# Reading a nanobody interface with bacterial DNA topoisomerase I

The starting design is a 122-residue nanobody that rests all three binding loops on bacterial DNA topoisomerase I, possibly a single domain of the enzyme.

Target: MIKMGRYGKFMACSNFPDCRNTKAIVKSIGVTCPKCKEGEVVERKSKKNRIFYGCSKYPECDFISWDKPIGRDCPKCDHFLVENKKGKTTQVVCSNCDYKEEAQK

Starting nanobody: QVQLQESGGGLVQAGGSLRLSCAASGNTSSILDVGWYRQAPGKERELVAGIDGRGDEDYADSVKGRFTISRDNAKNTVYLQMNSLKPEDTAVYYCAVEMPSPYYPPPYTEYWGQGTQVTVSS

The predicted pose of the binder on its target:
């Protein structure tokens, strides 16, 4: 069943806390994992409450990105593209090389 | 899944410097944050400095301006440069990393090194 904890919502067995089998509830961003191509990219928070993005199939797939993947690959090097916010504008940049493009506002 | 090895500790006179190293091995691709902690005899372990994947640095007030955390991603190694050392900096220094956890709560897992002794004589 779904419970609210100190770190957000989580799924727990029905006799929690006697049973400690739990799983975090995470938000998909609607993008296929760039590493495994099977899972989805999900938004998570670190211990310091900073947002990062991981694969829904963690720990089997250990994909991590601090920038938000957009679901497209770089035309120069085939690595995944991410959002990069600068002030009021959002750029799309490659996670590996110096390719970038202007995103719509 | 991650092993940490601290090095660089030792005995140093007050006012001196040391550089601690924390080398990570194993499954290091999911490391979210690396921190240096210390524990003096009879005291609780405290955060000294930390650095996350974006490069954001945190420092305890007692070490600001004297200690600098840095990292070399190619070597999976994090450094703590300790300058202007004082006798109160004497402690065992530990490296720790944060990784995501599929289990909740908490939504993270921490791995710790075995520690390296730093002793600052007057």
């Amino acid at each position: 069943m779904i419970k609210m904890g100190r770190y957000g919502k989580f799924m727990a067995c029905s006799n929690f806390p006697d049973c400690r089998n739990t799983k975090a509830i995470v938000k998909s961003i609607g993008v296929t994992c760039p590493k495994c191509k099977e899972g989805e990219v999900v938004e998570r928070k670190s211990k310091k409450n900073r947002i990062f993005y991981g694969c829904s199939k963690y720990p089997e797939c250990d994909f991590i990105s601090w920038d938000k993947p957009i679901g497209r690959d770089c035309p120069k090097c085939d690595h995944f593209l991410v959002e990069n916010k600068k002030g009021k504008t959002t750029q799309v940049v490659c996670s590996n090389c110096d390719y970038k493009e202007e995103a719509q506002k | 899944q991650v092993q940490l090895q601290e090095s660089g500790g030792g005995l140093v006179q007050a006012g001196g410097s040391l550089r601690l190293s924390c080398a990570a091995s194993g499954n290091t691709s999911s490391i979210l944050d690396v921190g240096w902690y210390r524990q003096a005899p009879g005291k609780e372990r405290e955060l000294v400095a930390g650095i996350d994947g974006r490069g954001d640095e945190d420092y305890a007030d007692s070490v600001k301006g004297r200690f600098t955390i840095s990292r070399d991603n190619a070597k999976n190694t994090v450094y703590l440069q300790m300058n202007s050392l004082k006798p109160e900096d004497t402690a065992v220094y530990y490296c720790a990393v944060e990784m995501p956890s599929p289990y909740y709560p908490p939504p993270y897992t921490e791995y710790w090194g075995q520690g390296t002794q730093v002793t600052v004589s007057s």

Residues are numbered sequentially along each chain, without an antibody numbering scheme. In CDR1, L32 lies against target F52, I64 and W66, while D33 pairs with target K48. CDR2 brings D52 and D58 to target R50, and R54 to target W66 and D67. The proline-rich CDR3 stretches across target Y7, F10, R44, K47 and Y58.

Every structure and outcome here is computed from a model of the interface, not measured. Mutations are always in the nanobody, and each design is compared with the reference, the best design so far.

## 1. What do G50T and R54Y in CDR2 do alongside E98D and Y104N in CDR3?

Result: Predicted binding is weaker, with no reliable pose to inspect. G50 only grazes target K48 in the reference, but R54 pairs with target D67, E98 hydrogen-bonds to the target K47 backbone, and Y104 lies on target Y7 and F10. Losing charge, reach or aromatic surface could each matter.

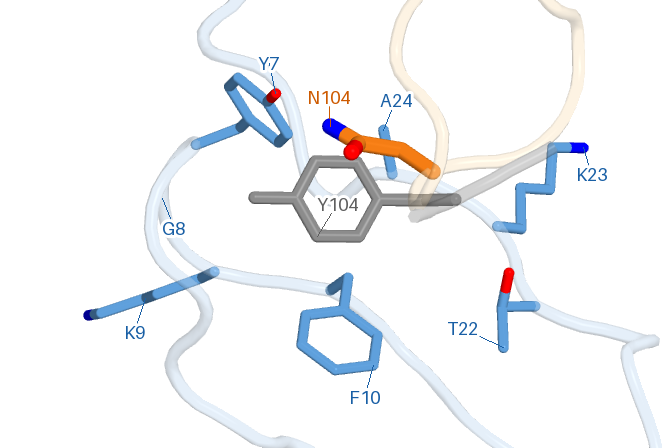
Y104N near target Y7, F10 and T22, with the old side chain gray, the new one orange and target residues blue. Each close-up shows one of several predicted models, with close polar atoms joined by dashes; a bond that most other predictions lack is treated as absent in the text.

## 2. What about S30K in CDR1, R54W in CDR2, and P102V and Y104F in CDR3?

Result: Computed binding goes down sharply, and the placement is again uncertain. The mutations remove the hydroxyl that S30 offers the target D62 backbone, the charge facing target D67, and the proline ring on target Y58 and P59. Their effects cannot be separated.

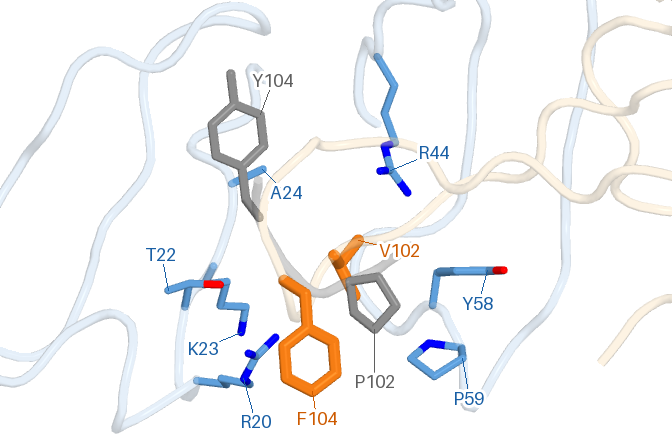
Y104F and P102V near target T22, K23, Y58 and P59.

## 3. How does S30A in CDR1 combine with P106E and P107G in CDR3?

Result: This design is predicted to bind more tightly and becomes the reference. A30 gives up the hydrogen bond to target D62, and the packing of both prolines on target Y7 disappears. In the shifted pose, however, the backbones of Y104 and P105 join that of G107 in bonding to target R44. A more flexible loop may fit around this arginine more easily. In CDR2, D56 replaces D58 as a salt-bridge partner of target R50.

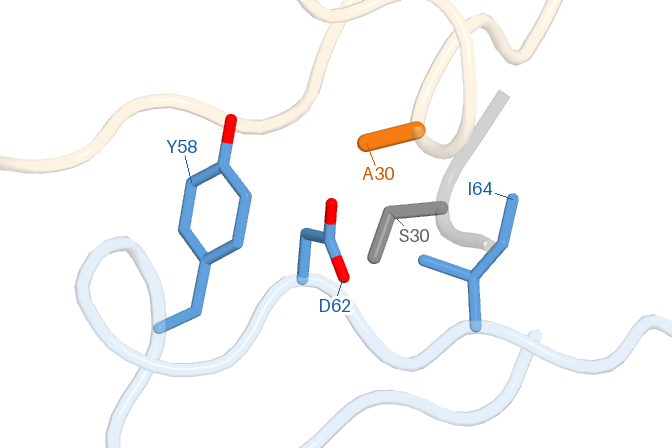
S30A beside target Y58, D62 and I64.

## 4. What happens when D56N alone removes a charge from CDR2?

Result: Predicted binding is improved, and N56 is carried forward. It still lies against target R50, though without a salt bridge. D58 recovers its own bridge to that arginine and packs against target K48. Perhaps the neighboring acids compete for R50, and neutralizing one lets the other settle.

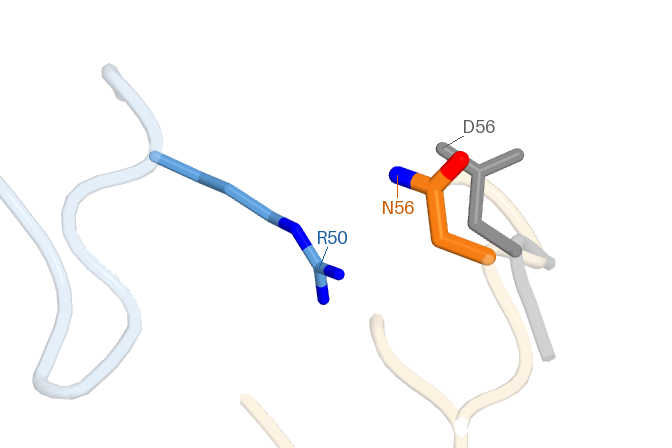
D56N beside target R50.

## 5. What follows from D58T in CDR2 with Y104T and E106Y in CDR3?

Result: The combination is predicted to destabilize the complex. Neutral T58 loses the salt bridges to target K48 and R50. T104 keeps its backbone bond to target R44 but leaves target F10, and Y106 makes only glancing contact. The pose shifts, also costing G107 its bond to R44.

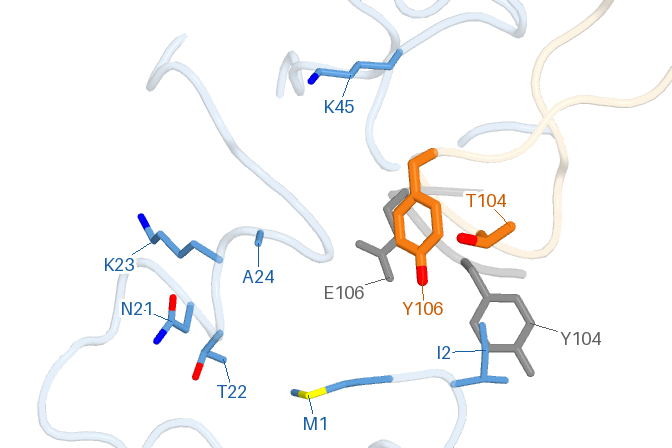
Y104T and E106Y near target T22, K23, A24 and K45.

## 6. How does the nanobody respond to L32G in CDR1 with P100L, G107E and Y111L in CDR3?

Result: Predicted binding is much weaker, and no trustworthy pose emerges. Glycine cannot replace leucine's packing on target F52, I64 and W66. Changing P100, which rests on target F52 and Y58, and the flexible G107 may also reshape CDR3. Y111 has no lasting contact to lose.

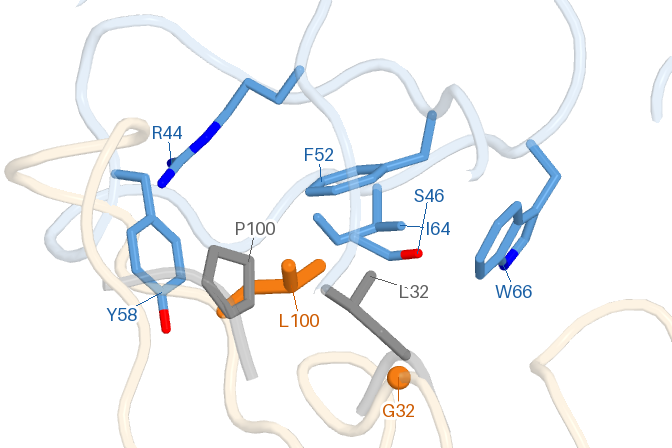
P100L and L32G overlaid on the reference pose, near target F52, Y58, I64 and W66.

## 7. What do P105Y, Y108W, T109E and E110M do together in CDR3?

Result: They are predicted to stabilize the complex, and all four enter the reference. Y105 keeps the backbone bond to target R44 while packing on target V26, V42 and R44. The larger W108 spans target Y7 as well as K47. E109 gains a salt bridge to target R6, whereas M110 surrenders one to K47. Broader aromatic packing and the new charge pair plausibly outweigh that loss.

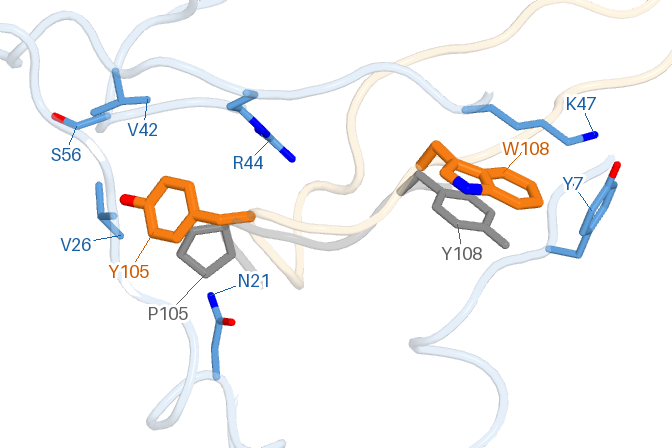
P105Y and Y108W near target Y7, V26, V42, R44 and K47.

## 8. What comes of L32M in CDR1, D52H and D58P in CDR2, and E109T in CDR3?

Result: Computed binding falls steeply. Replacing three acids removes their salt bridges to target R50, K48 and R6, and the shifted pose also breaks the bridge from D33 to K48. M32 keeps target F52 and W66 but trades I64 for S46. Lost charge pairing is a likely contributor.

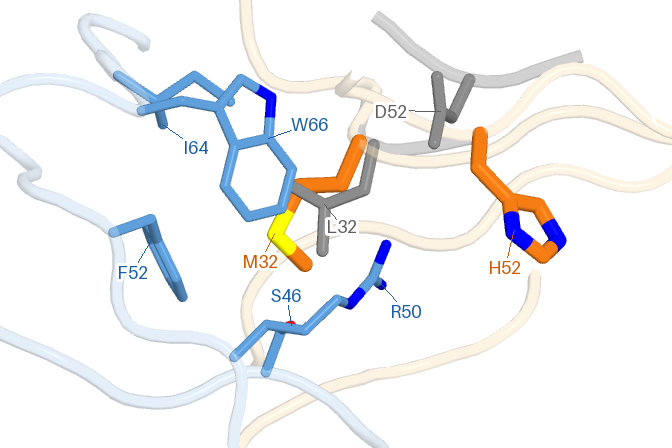
L32M and D52H near target R50, F52 and W66, with the reference overlaid on the new pose.

## 9. What is the effect of A30F in CDR1 with P100R and Y111F in CDR3?

Result: The design is predicted to bind far more weakly. F30 adds packing on target D62, and R100 bonds to the backbones of target D62 and F63, while F111 stays uninvolved. Yet position 100 leaves target F52, L32 leaves target I64, and S101 loses target R44. The longer side chains may gain their contacts by displacing the loops.

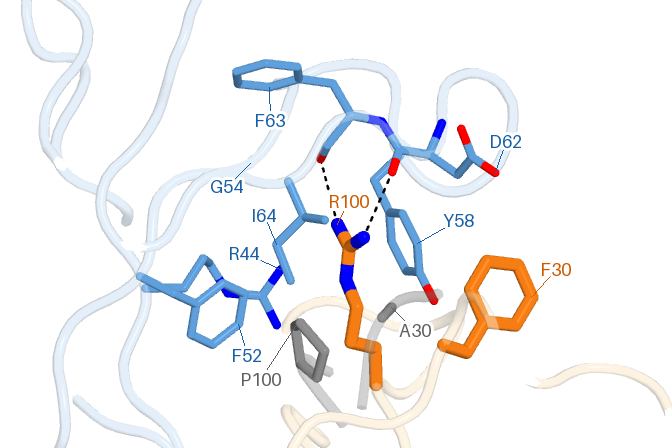
P100R and A30F near target F52, Y58, D62 and F63.

## 10. How does CDR3 fare with S101E, Y103N, Y104Q and G107L?

Result: Predicted binding is reduced. E101 and Q104 retain backbone bonds to target R44, and position 103 stays peripheral. But Q104 loses the aromatic packing on target F10, L107 loses its bond to R44, and P100 loses its bond to target Y58. A side chain at 107 may hinder the turn that glycine allows.

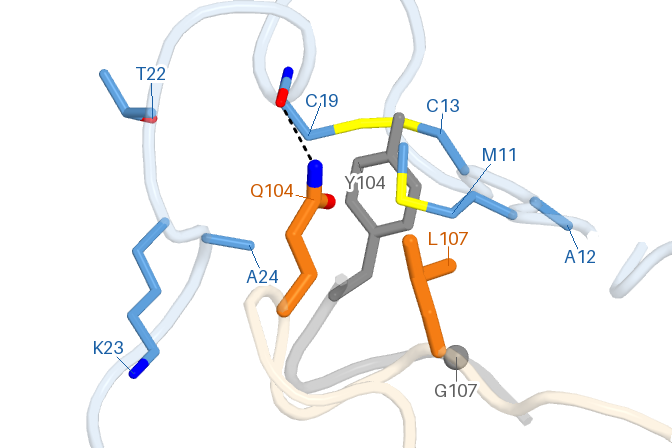
Y104Q and G107L near target M11, C13, T22 and K23.

## 11. What happens with D52W in CDR2 and Y105S, G107Y and W108Q in CDR3?

Result: Predicted binding drops substantially. W52 exchanges a salt bridge with target R50 for packing on target K48. Small S105 only brushes target R44, and Y107 has no stable partner. Q108 bonds to the target K45 backbone but leaves target Y7. The shifted pose seems unable to make up for the lost aromatic packing and bonds to R44.

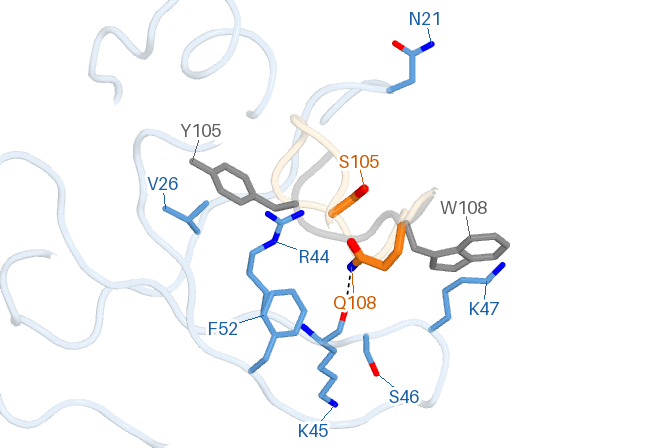
Y105S and W108Q near target V26, R44, K45 and K47.

## 12. What do Y104W, W108M, E109I and M110S change in CDR3?

Result: The set is predicted to destabilize the complex considerably. As the pose moves, W104 leaves target F10 and R44 for F16, and M108 trades target Y7 for F52. I109 cannot form a salt bridge with target R6, and S110 loses an already light contact. An aromatic ring at 104 apparently does not guarantee the same fit.

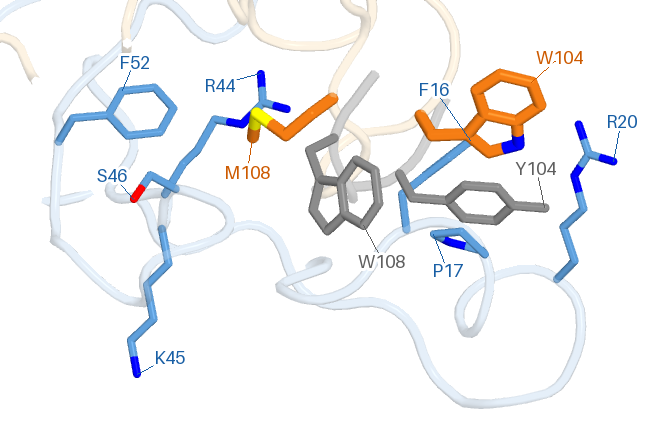
Y104W and W108M near target F16, R44 and F52.

## 13. What does S101V do by itself in CDR3?

Result: Computed binding goes down. Valine keeps the backbone bond to target R44 and adds packing on target Y7. Elsewhere, Y105 gains a bond to target K45, while CDR2 loses some packing around target K48, R50 and W66. These mixed changes do not clearly explain the outcome.

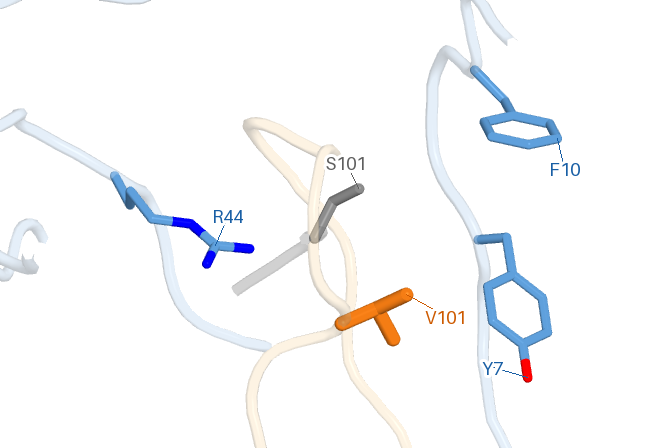
S101V beside target Y7, F10 and R44.

## 14. How do A30V in CDR1, R54Y in CDR2, and E109D and Y111N in CDR3 play out?

Result: Predicted binding is far weaker. Y54 preserves the contacts with target W66 but loses the salt bridge to target D67. D109 keeps its charge yet no longer pairs with target R6, perhaps because it is shorter. In the altered pose, V30 moves from target Y58 to D62 and I64, and N111 remains unengaged.

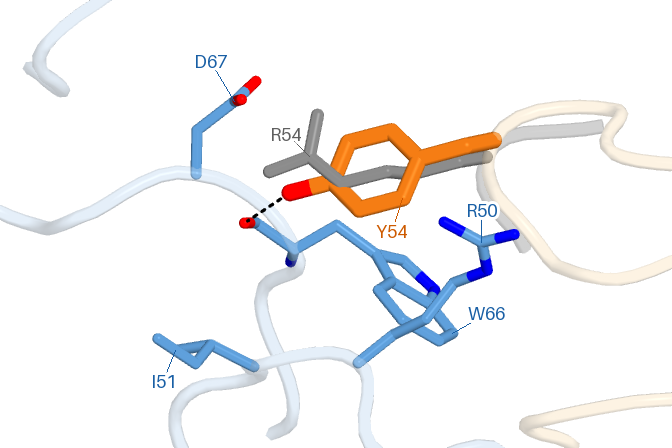
R54Y beside target W66 and D67.

## 15. What about L32N in CDR1, D52L in CDR2, and Y103T and W108Y in CDR3?

Result: The design is predicted to bind much more weakly, with no dependable pose. Asparagine is a polar replacement for the leucine on target F52, I64 and W66, and L52 cannot offer target R50 a charge. Both seem unfavorable, although the smaller ring at 108 and the change at peripheral 103 may contribute.

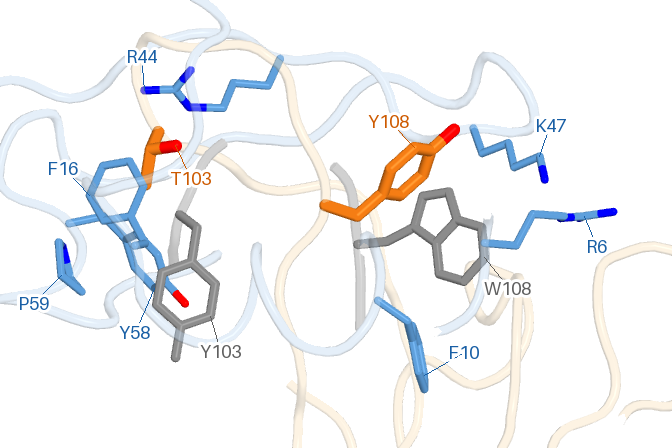
W108Y and Y103T near target R6, F16, R44 and K47.

## 16. How does CDR3 respond to P100I, P102V, Y104Q and Y105S?

Result: Predicted binding is greatly reduced. I100 keeps target F52 and Y58 and adds I64, while V102 moves from target P59 to Y58. Q104 and S105, however, lose the tyrosines' packing and both backbone bonds to target R44. The rings and prolines may together hold that backbone in place.

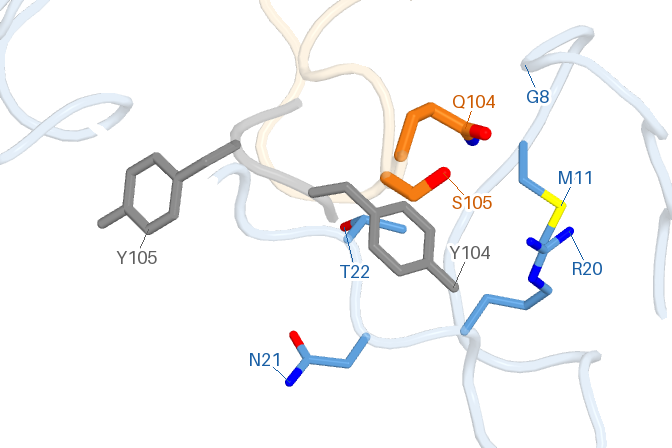
Y105S and Y104Q near target M11, R20 and T22, with the reference overlaid on the new pose.

## 17. What happens when D33E lengthens an acid in CDR1?

Result: Predicted binding is essentially unchanged, so the reference keeps D33. Glutamate preserves the salt bridge to target K48 and adds packing there, while L32 loses target I64 and E98 loses target S46. Either acid appears to suit this lysine.

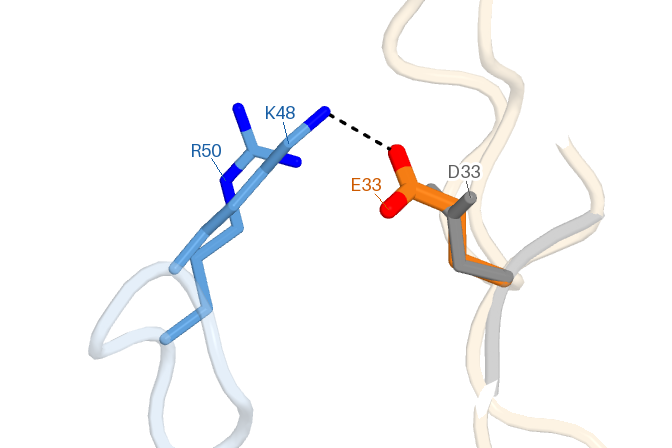
D33E near target K48 and R50, with the reference overlaid on the new pose.

## 18. What does D33R in CDR1 do with P102M and M110Y in CDR3?

Result: The design is predicted to bind more weakly. R33 puts a positive charge beside target K48, and in the shifted pose D58 loses its bridge to target R50. M102 still lies on target P59, and Y110 packs on target K47. Repulsion is a plausible cause, though not an isolated one.

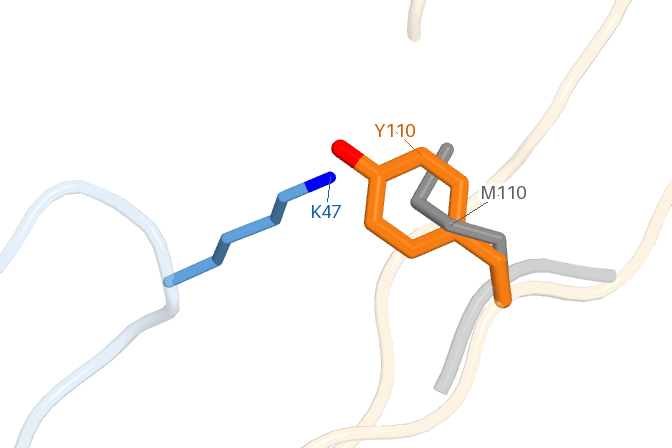
M110Y beside target K47, with the reference overlaid on the new pose.

## What does this target want from a binder?

Design 7 is the best overall, carrying S30A, D56N, P105Y, P106E, P107G, Y108W, T109E and E110M. Its predicted binding is far stronger than that of the start, and its modelled interface is moderately confident.

Final nanobody: QVQLQESGGGLVQAGGSLRLSCAASGNTSAILDVGWYRQAPGKERELVAGIDGRGNEDYADSVKGRFTISRDNAKNTVYLQMNSLKPEDTAVYYCAVEMPSPYYYEGWEMYWGQGTQVTVSS

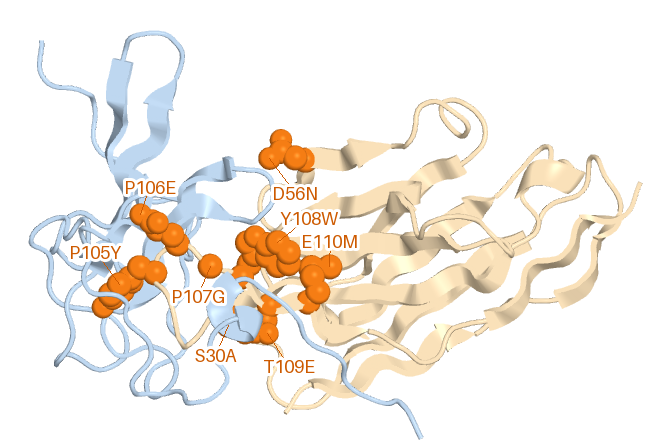
The final complex, with the target pale blue, the nanobody pale orange and side chains that differ from the start as orange spheres.

The predictions favor well-placed charges: an acid at 33 for target K48, D52 and D58 for target R50, E109 for target R6, and R54 for target D67. Neutral asparagine is preferred to another acid at 56.

They also favor compact nonpolar groups, with A30, L32 and P100 on the patch formed by target F52, Y58, I64 and W66. In CDR3, the backbones of S101, Y104, Y105 and G107 surround target R44, while Y104 covers target F10, Y105 covers target V26 and V42, and W108 spans target Y7 and K47.

The predictions discourage removing the paired charges, placing a positive group beside target K48, enlarging G107 or shrinking the contacting aromatic rings. Most of these lessons are inferred from combined mutations, since only D56N, S101V and D33E are tested alone.